The starting design was an antibody Fv set against small nuclear ribonucleoprotein Sm D2 from leotiomyceta, with its heavy chain (HC) reaching the start of a helix and its light chain (LC) lying across the target's strands. All structures and binding effects described here came from computation, not experiment.

Target: MVDAKIQELMSKPRSELTEYEVAQVEEHELTTGPLSILQTAVRSRTQVLISCRNNRKILARVKAFDRHCNMVLENAKEMWTETPRLSNGSMGRKVNKDRFISKLFLRGDSVILVLLS

Starting design: VH: DVQLQESGPSLVKPSQTLSLTCSVTGDTRRLVLWSWIRKFPGNRLEYMGYVTYKDDTLYNPSLKSRISITRDTSKNQYYLDLNSVTTEDTATYYCANNPPEYWGQGTLVTVSA VL: DIVLTQSPATLSVTPGNSVSLSCRASQSVFSLLHWYQQKSHESPRLLIKAASTRLSGIPSRFSGSGSGTDFTLSINSVETEDFGMYFCQQLFGDPWTFGGGTKLEIK

Backbone model:
């Protein structure tokens, strides 16, 4: 259950909050859900595993993030599976693929799940 | 830390719906994933599915249209509904979070006439 | 589904000896594999994540290695508290799947 005081503050425009109240809301946001995972990962420089809506998994270090889970990732390993079409038109065996991406911007709306690795 | 506890019936008749509740207490702020896992007689584990903090779900295809996982954040609870059970659904059911770092104690559910 | 085959099914060992438990995947799961311990009448406990990363509080005698399809959990100098079931779980393919387990028992 979210603290009733914090819930009240989150219902107001940021312009109506004191600087102290903004800090309280931001602390709550950083300690809740995936933002707390991302904050921990940035601070400890540990990798995260990210499941994306396009059936890709990404292992990467998080350089920066925002409250919408948009992320700047470094040294990302993107992993997925393909099913190739054979020359006779049938589906072949699944093949695992990966690629390295030195720096990647990831939109938060494509993120299903973030885990510390 | 985080504590999970399963609750619900221990005996369910075939063709009925198995409904379980997981109550979550403690420091729940870092939780992002709410799962159900079951262990069959003979020690085989099955990941049944999960729901995320965005309410995205993933269900094991073997359970497809029979399974529903939902949550009520105001009560710090989440639920398993498994429709049309058979004796093959007899298992110990676990709820688990943050996959799966925190586990409930498990509850044995027997499906028999 | 990605099938995880654990071997041996049962491993009998005298405390103090070292053992290795195998988990083989039907296709590559990269390093996305977890190891769990489950003692009688207890819930599973996560030991190793991402093939080789030991969780805080897990004794250093536990270690994991491998990538792709072949993974190993090693227990150096088995203690009496280590007896029980060990499961691997992959997190690459949907659905997530578990291995069949290895029972570690006293010889």
């Amino acid at each position: 259950m979210v603290d009733a005081k914090i819930q009240e503050l989150m219902s107001k425009p940021r312009s109506e909050l004191t600087e102290y109240e903004v800090a309280q809301v931001e602390e709550h946001e950083l300690t809740t859900g995936p933002l707390s995972i991302l904050q921990t990962a940035v601070r400890s420089r540990t990798q995260v595993l990210i499941s994306c809506r396009n059936n890709r998994k990404i292992l990467a270090r998080v350089k920066a993030f925002d409250r919408h889970c948009n992320m700047v990732l470094e040294n990302a390993k993107e992993m997925w599976t393909e099913t190739p079409r054979l020359s006779n038109g049938s589906m072949g065996r699944k093949v695992n693929k990966d690629r390295f991406i030195s720096k990647l911007f990831l939109r938060g709306d494509s993120v299903i799940l973030v885990l510390l690795s | 830390d985080v504590q999970l506890q399963e609750s619900g019936p221990s005996l369910v008749k075939p063709s009925q719906t198995l409904s379980l509740t997981c109550s979550v207490t403690g420091d729940t702020r870092r939780l992002v994933l709410w799962s159900w896992i079951r262990k069959f007689p003979g020690n085989r584990l099955e990941y049944m599915g999960y729901v995320t903090y965005k309410d995205d779900t993933l269900y094991n295809p073997s359970l497809k249209s029979r399974i529903s996982i939902t949550r009520d954040t105001s009560k710090n609870q989440y639920y398993l509904d498994l429709n049309s059970v058979t004796t093959e659904d007899t298992a110990t059911y676990y709820c688990a979070n943050n996959p799966p770092e925190y586990w409930g104690q498990g509850t044995l559910v027997t499906v028999s006439a | 589904d990605i099938v995880l085959t654990q071997s041996p099914a049962t491993l009998s060992v005298t405390p103090g000896n070292s053992v290795s438990l195998s988990c083989r995947a039907s296709q590559s799961v990269f390093s996305l594999l977890h190891w769990y311990q489950q003692k009688s009448h207890e819930s599973p406990r996560l030991l190793i994540k991402a093939a080789s990363t030991r969780l805080s509080g897990i004794p250093s005698r536990f270690s994991g290695s491998g990538s792709g399809t072949d993974f190993t959990l090693s227990i150096n100098s088995v203690e009496t508290e280590d007896f029980g079931m060990y499961f691997c779980q992959q997190l690459f393919g949907d659905p997530w799947t578990f291995g069949g387990g290895t029972k570690l028992e006293i010889k």

Numbering is sequential along each chain, and residues without an HC or LC label belong to the target. HC Val32 and HC Tyr53 rested on Pro34, HC Asp56 formed a salt bridge with Arg53, and HC Leu33 and LC Trp96 met Leu113. LC Phe30, LC Leu32 and LC Phe92 gathered around Met79. Each variant was built on the best design so far, called the template, and compared with it.

## Variant 1: HC Tyr53Asp

HC Tyr53, in CDR-H2, lay against Pro34. With Asp in its place, the variant was predicted to bind much more weakly. No reliable binding pose emerged, probably because a small carboxylate could not replace an aromatic face over the proline ring.

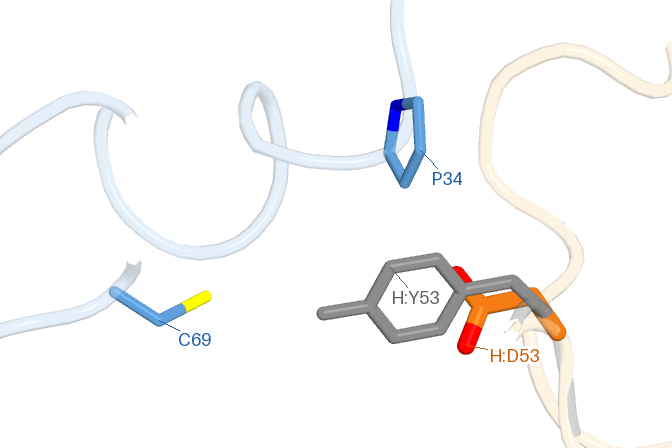
HC Tyr53Asp near Pro34 and Cys69, with the old side chain gray, the new one orange and target residues blue. These views use one predicted model apiece and draw its polar contacts as dashes; only those that persist from model to model count as bonds in the text.

## Variant 2: LC Ser31Asp

LC Ser31, in CDR-L1, only grazed Leu59. Changing it to Asp ranked far lower, and the complex could not be modelled with confidence. A charge beside a hydrophobic residue may have been costly to strip of water.

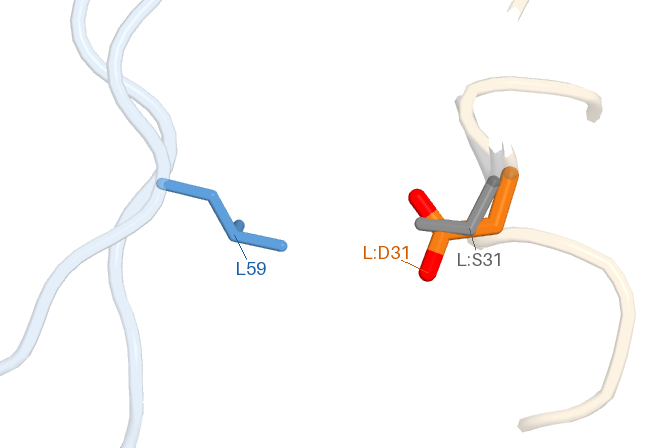
LC Ser31Asp beside Leu59.

## Variant 3: HC Arg30Asp

HC Arg30, in CDR-H1, brushed Gly33, Ser36 and Ile37. The Asp variant ranked about level with the template and was not kept. Asp made the same faint contacts, suggesting that charge mattered little here.

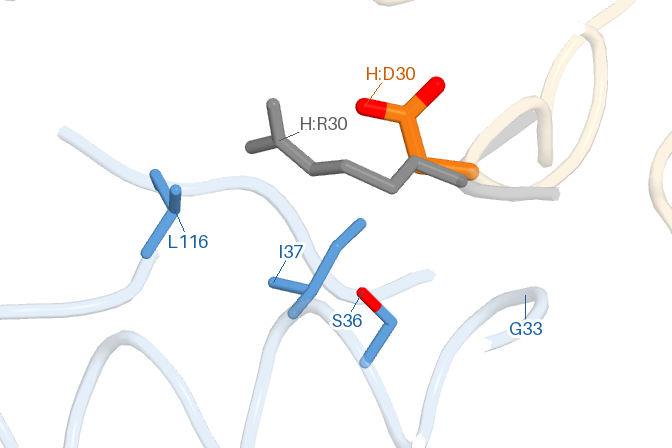
HC Arg30Asp with Gly33, Ser36, Ile37 and Leu116.

## Variant 4: LC Ser31Asn

The next change put Asn at LC Ser31, on the fringe of Leu59. This variant was expected to be a weaker binder, and its pose was uncertain. Neutral Asn cost less than Asp, but both lost ground, so extra polar bulk was probably unwelcome even without a charge.

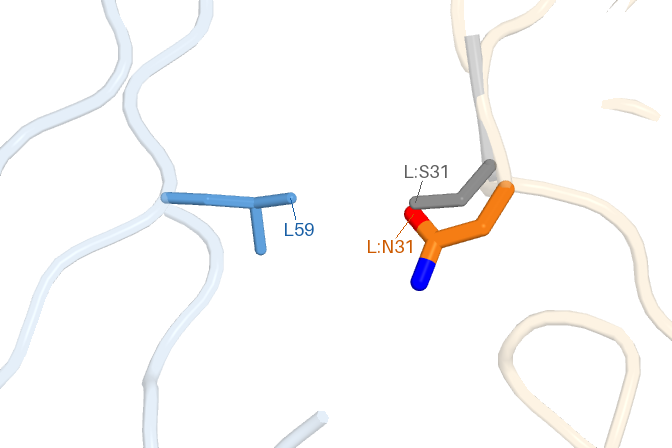
LC Ser31Asn beside Leu59.

## Variant 5: LC Asp94Val

LC Asp94, in CDR-L3, made only glancing contact with Lys57. Val there was predicted to bind far more weakly, with no dependable pose. So light a contact hardly explained the loss, though attraction between opposite charges can act without close packing.

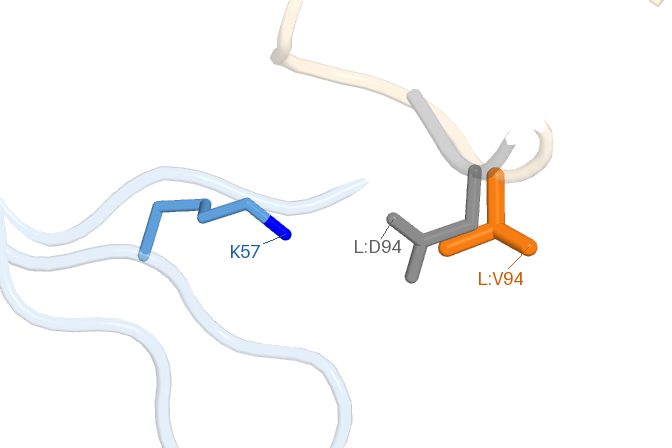
LC Asp94Val near Lys57.

## Variant 6: LC Ala50Tyr

LC Ala50, in CDR-L2, had no consistent contact with the target. Replacing it with Tyr gave a variant predicted to bind much more tightly, which became the template. Tyr packed against Leu49 and the C-terminal Ser117 and hydrogen-bonded to the backbone of Leu116, while HC Val32 gained contact with Leu113. The ring apparently filled unused space, with its hydroxyl suited to an available backbone partner.

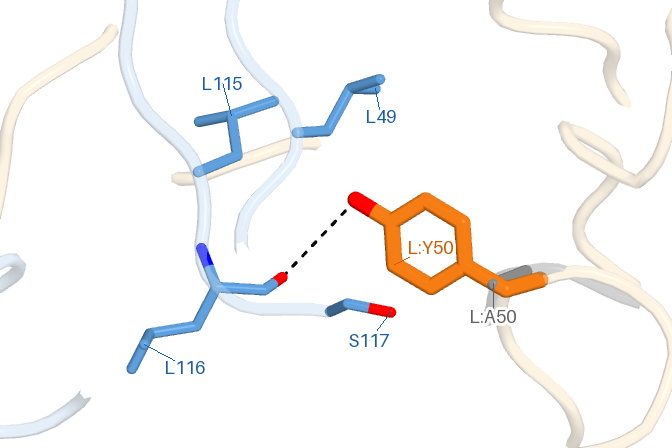
LC Ala50Tyr with Leu49, Leu115, Leu116 and Ser117.

## Variant 7: HC Leu33Phe

HC Leu33, in CDR-H1, sat against Leu113 on the target's last strand. The Phe variant ranked far lower. Phe reached both Leu113 and Leu115, and HC Tyr50 also met Leu113, but HC Val32 lost that residue and HC Arg30 lost the packing on Ile37 it had in this template. The larger ring may have displaced its neighbors.

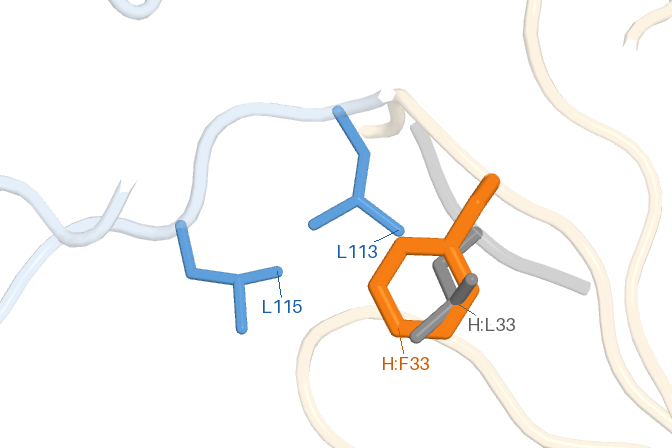
HC Leu33Phe with Leu113 and Leu115.

## Variant 8: LC Tyr50Val

LC Tyr50, which touched Leu49 and Ser117 and bonded to the Leu116 backbone, was changed to Val. Weaker binding was predicted, so Tyr stayed. Val retained only Ser117, and the contacts of HC Arg30 with Ile37 and HC Val32 with Leu113 disappeared. Like Ala, Val presumably lacked the reach and the hydroxyl this site rewarded.

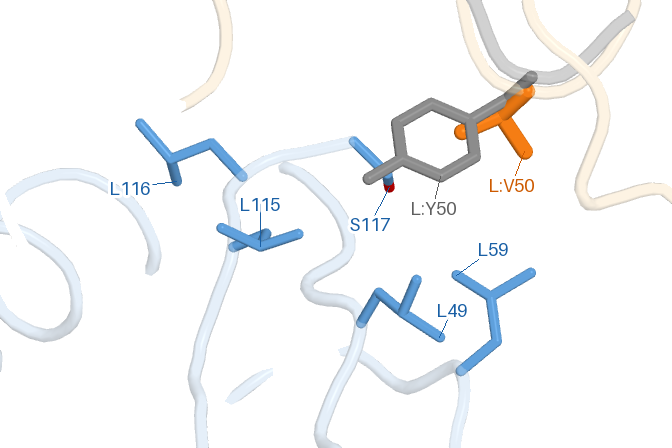
LC Tyr50Val with Leu49, Leu59, Leu115, Leu116 and Ser117.

## Variant 9: LC Phe30Ile

LC Phe30, in CDR-L1, spread across Lys77, Met79, Asn96 and Asp98. With Ile, the design was expected to be a much weaker binder. Ile held only Met79, and although HC Tyr53 picked up Leu35, HC Arg30 and HC Val32 again lost Ile37 and Leu113, respectively. A compact, branched side chain seemed unable to cover this broad patch.

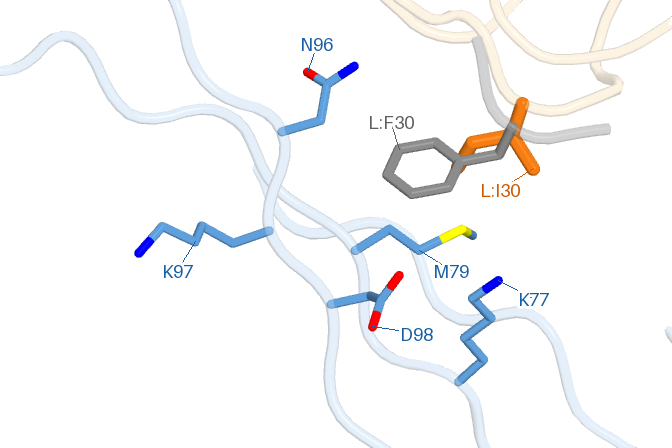
LC Phe30Ile with Lys77, Met79, Asn96, Lys97 and Asp98.

## Variant 10: HC Lys54His

HC Lys54, in CDR-H2, hydrogen-bonded to the backbones of Gly108 and Val111 while sitting near the positive Arg53. The His variant ranked higher and became the template. His gave up those bonds and just skimmed Pro34; HC Tyr53 gained Gly33, and HC Arg30 lost its packing on Ile37. Since His is mostly uncharged, relief of repulsion from Arg53 probably outweighed the lost bonds.

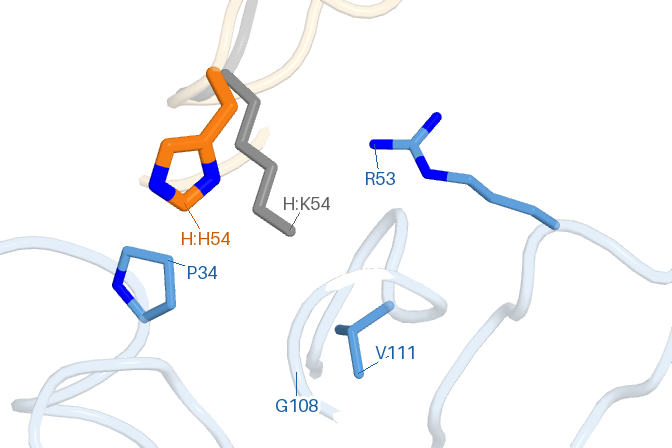
HC Lys54His with Pro34, Arg53, Gly108 and Val111.

## Variant 11: LC Phe30Trp

Trp was tried in place of LC Phe30, over Lys77, Met79, Asn96 and Asp98. Predicted binding was essentially unchanged, and Phe was retained. Trp kept those partners, added Lys97 and hydrogen-bonded to Asp98. LC Phe92 gained Thr81, but it and LC Ser28 lost their contacts with Asn96, so the gains and losses may have cancelled.

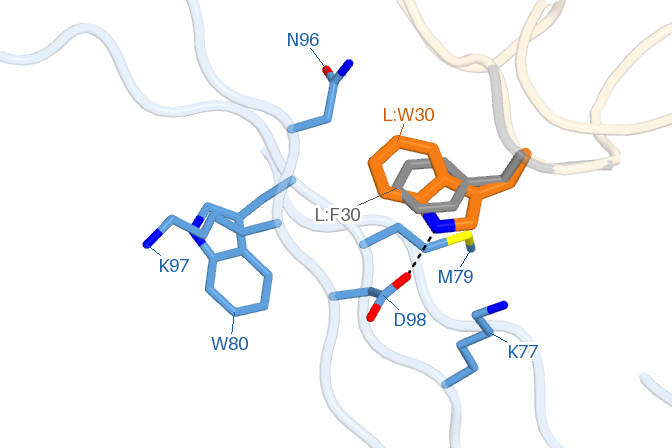
LC Phe30Trp with Lys77, Met79, Trp80, Asn96, Lys97 and Asp98.

## Variant 12: LC Leu32Thr

LC Leu32, in CDR-L1, nestled among Leu49, Leu59 and Met79. Substituting Thr ranked far lower and left the binding pose unresolved. The shorter, more polar side chain likely underfilled this hydrophobic cluster.

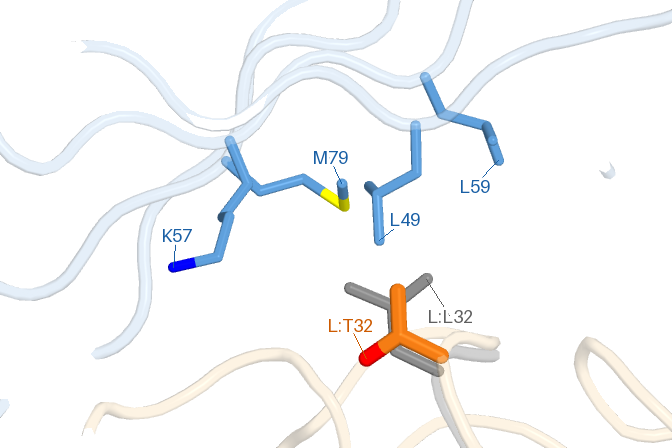
LC Leu32Thr with Leu49, Lys57, Leu59 and Met79.

## Variant 13: LC Phe30Leu

LC Phe30, still covering Lys77, Met79, Asn96 and Asp98, was changed to Leu. The variant was predicted to bind much more weakly, and no convincing pose was found. With Ile also poor and Trp tolerated, the position appeared to need a flat aromatic surface beyond simple hydrophobicity.

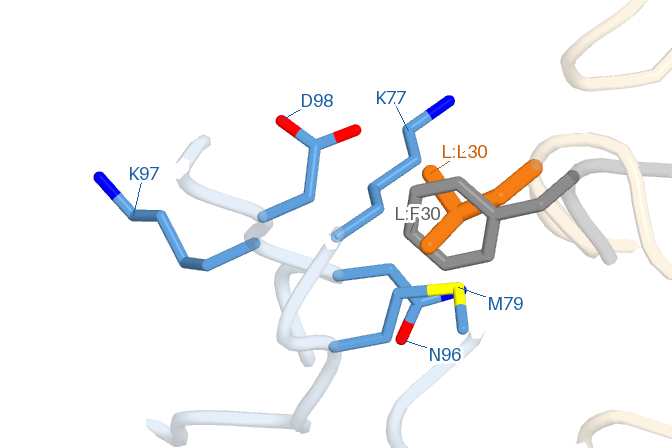
LC Phe30Leu with Lys77, Met79, Asn96, Lys97 and Asp98.

## Variant 14: LC Phe92Asn

LC Phe92, in CDR-L3, packed against Lys57, Met79, Trp80 and Asn96 and made a backbone hydrogen bond with Lys57. Asn there was expected to give a far weaker binder, and its placement on the target was unreliable. Backbone bonding remained possible in principle, so losing the ring's packing was the likelier cause.

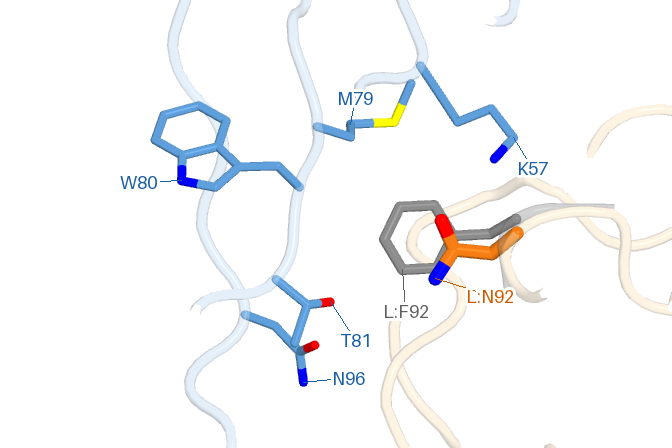
LC Phe92Asn with Lys57, Met79, Trp80, Thr81 and Asn96.

## Variant 15: LC Gln27Leu

LC Gln27, in CDR-L1, lightly touched Asn96. The Leu variant was predicted to bind more tightly and was carried forward. Leu packed against Lys94 in a target loop, probably along the hydrocarbon part of its side chain. LC Phe30 also gained Lys97 and LC Tyr50 gained packing on Leu116, hinting at a snugger LC fit.

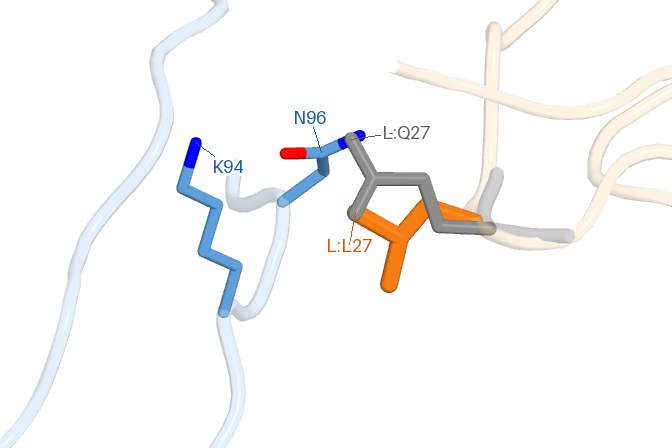
LC Gln27Leu with Lys94 and Asn96.

## The final design and the target's preferences

The best design combined LC Ala50Tyr, HC Lys54His and LC Gln27Leu. It ranked far higher than the start and had a confidently predicted interface.

Final design: VH: DVQLQESGPSLVKPSQTLSLTCSVTGDTRRLVLWSWIRKFPGNRLEYMGYVTYHDDTLYNPSLKSRISITRDTSKNQYYLDLNSVTTEDTATYYCANNPPEYWGQGTLVTVSA VL: DIVLTQSPATLSVTPGNSVSLSCRASLSVFSLLHWYQQKSHESPRLLIKYASTRLSGIPSRFSGSGSGTDFTLSINSVETEDFGMYFCQQLFGDPWTFGGGTKLEIK

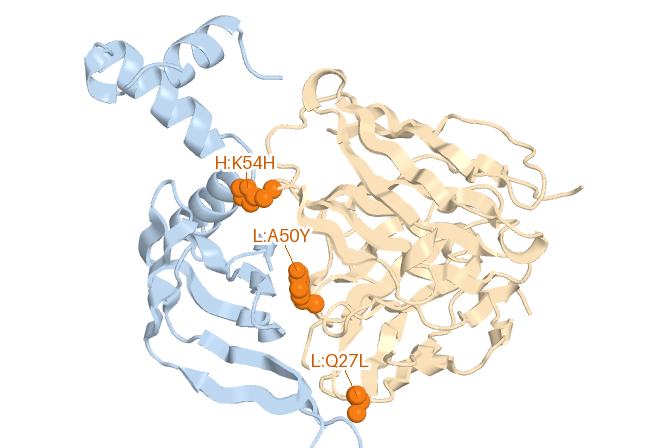
The final complex, with the target pale blue, the binder pale orange and side chains that differ from the start as orange spheres.

The predictions favored aromatic and hydrophobic coverage of the strands: Phe or Trp at LC 30, Leu at LC 32 and Phe at LC 92 around Met79, plus Tyr at LC 50 reaching Leu49 and the Leu116 backbone. They also favored Tyr at HC 53 over Pro34, Leu at HC 33 against Leu113 and Leu at LC 27 beside Lys94. Acidic residues faced basic ones in the final model, where LC Asp94 formed a salt bridge with Lys57 and HC Asp56, never varied, paired with Arg53.

The predictions argued against shrinking the aromatic anchors, putting Thr at LC 32 or Val at LC 94, enlarging HC Leu33 to Phe, or replacing LC Ser31 with a larger polar residue. Near Arg53, they preferred a mostly neutral His at HC 54 to a positive Lys.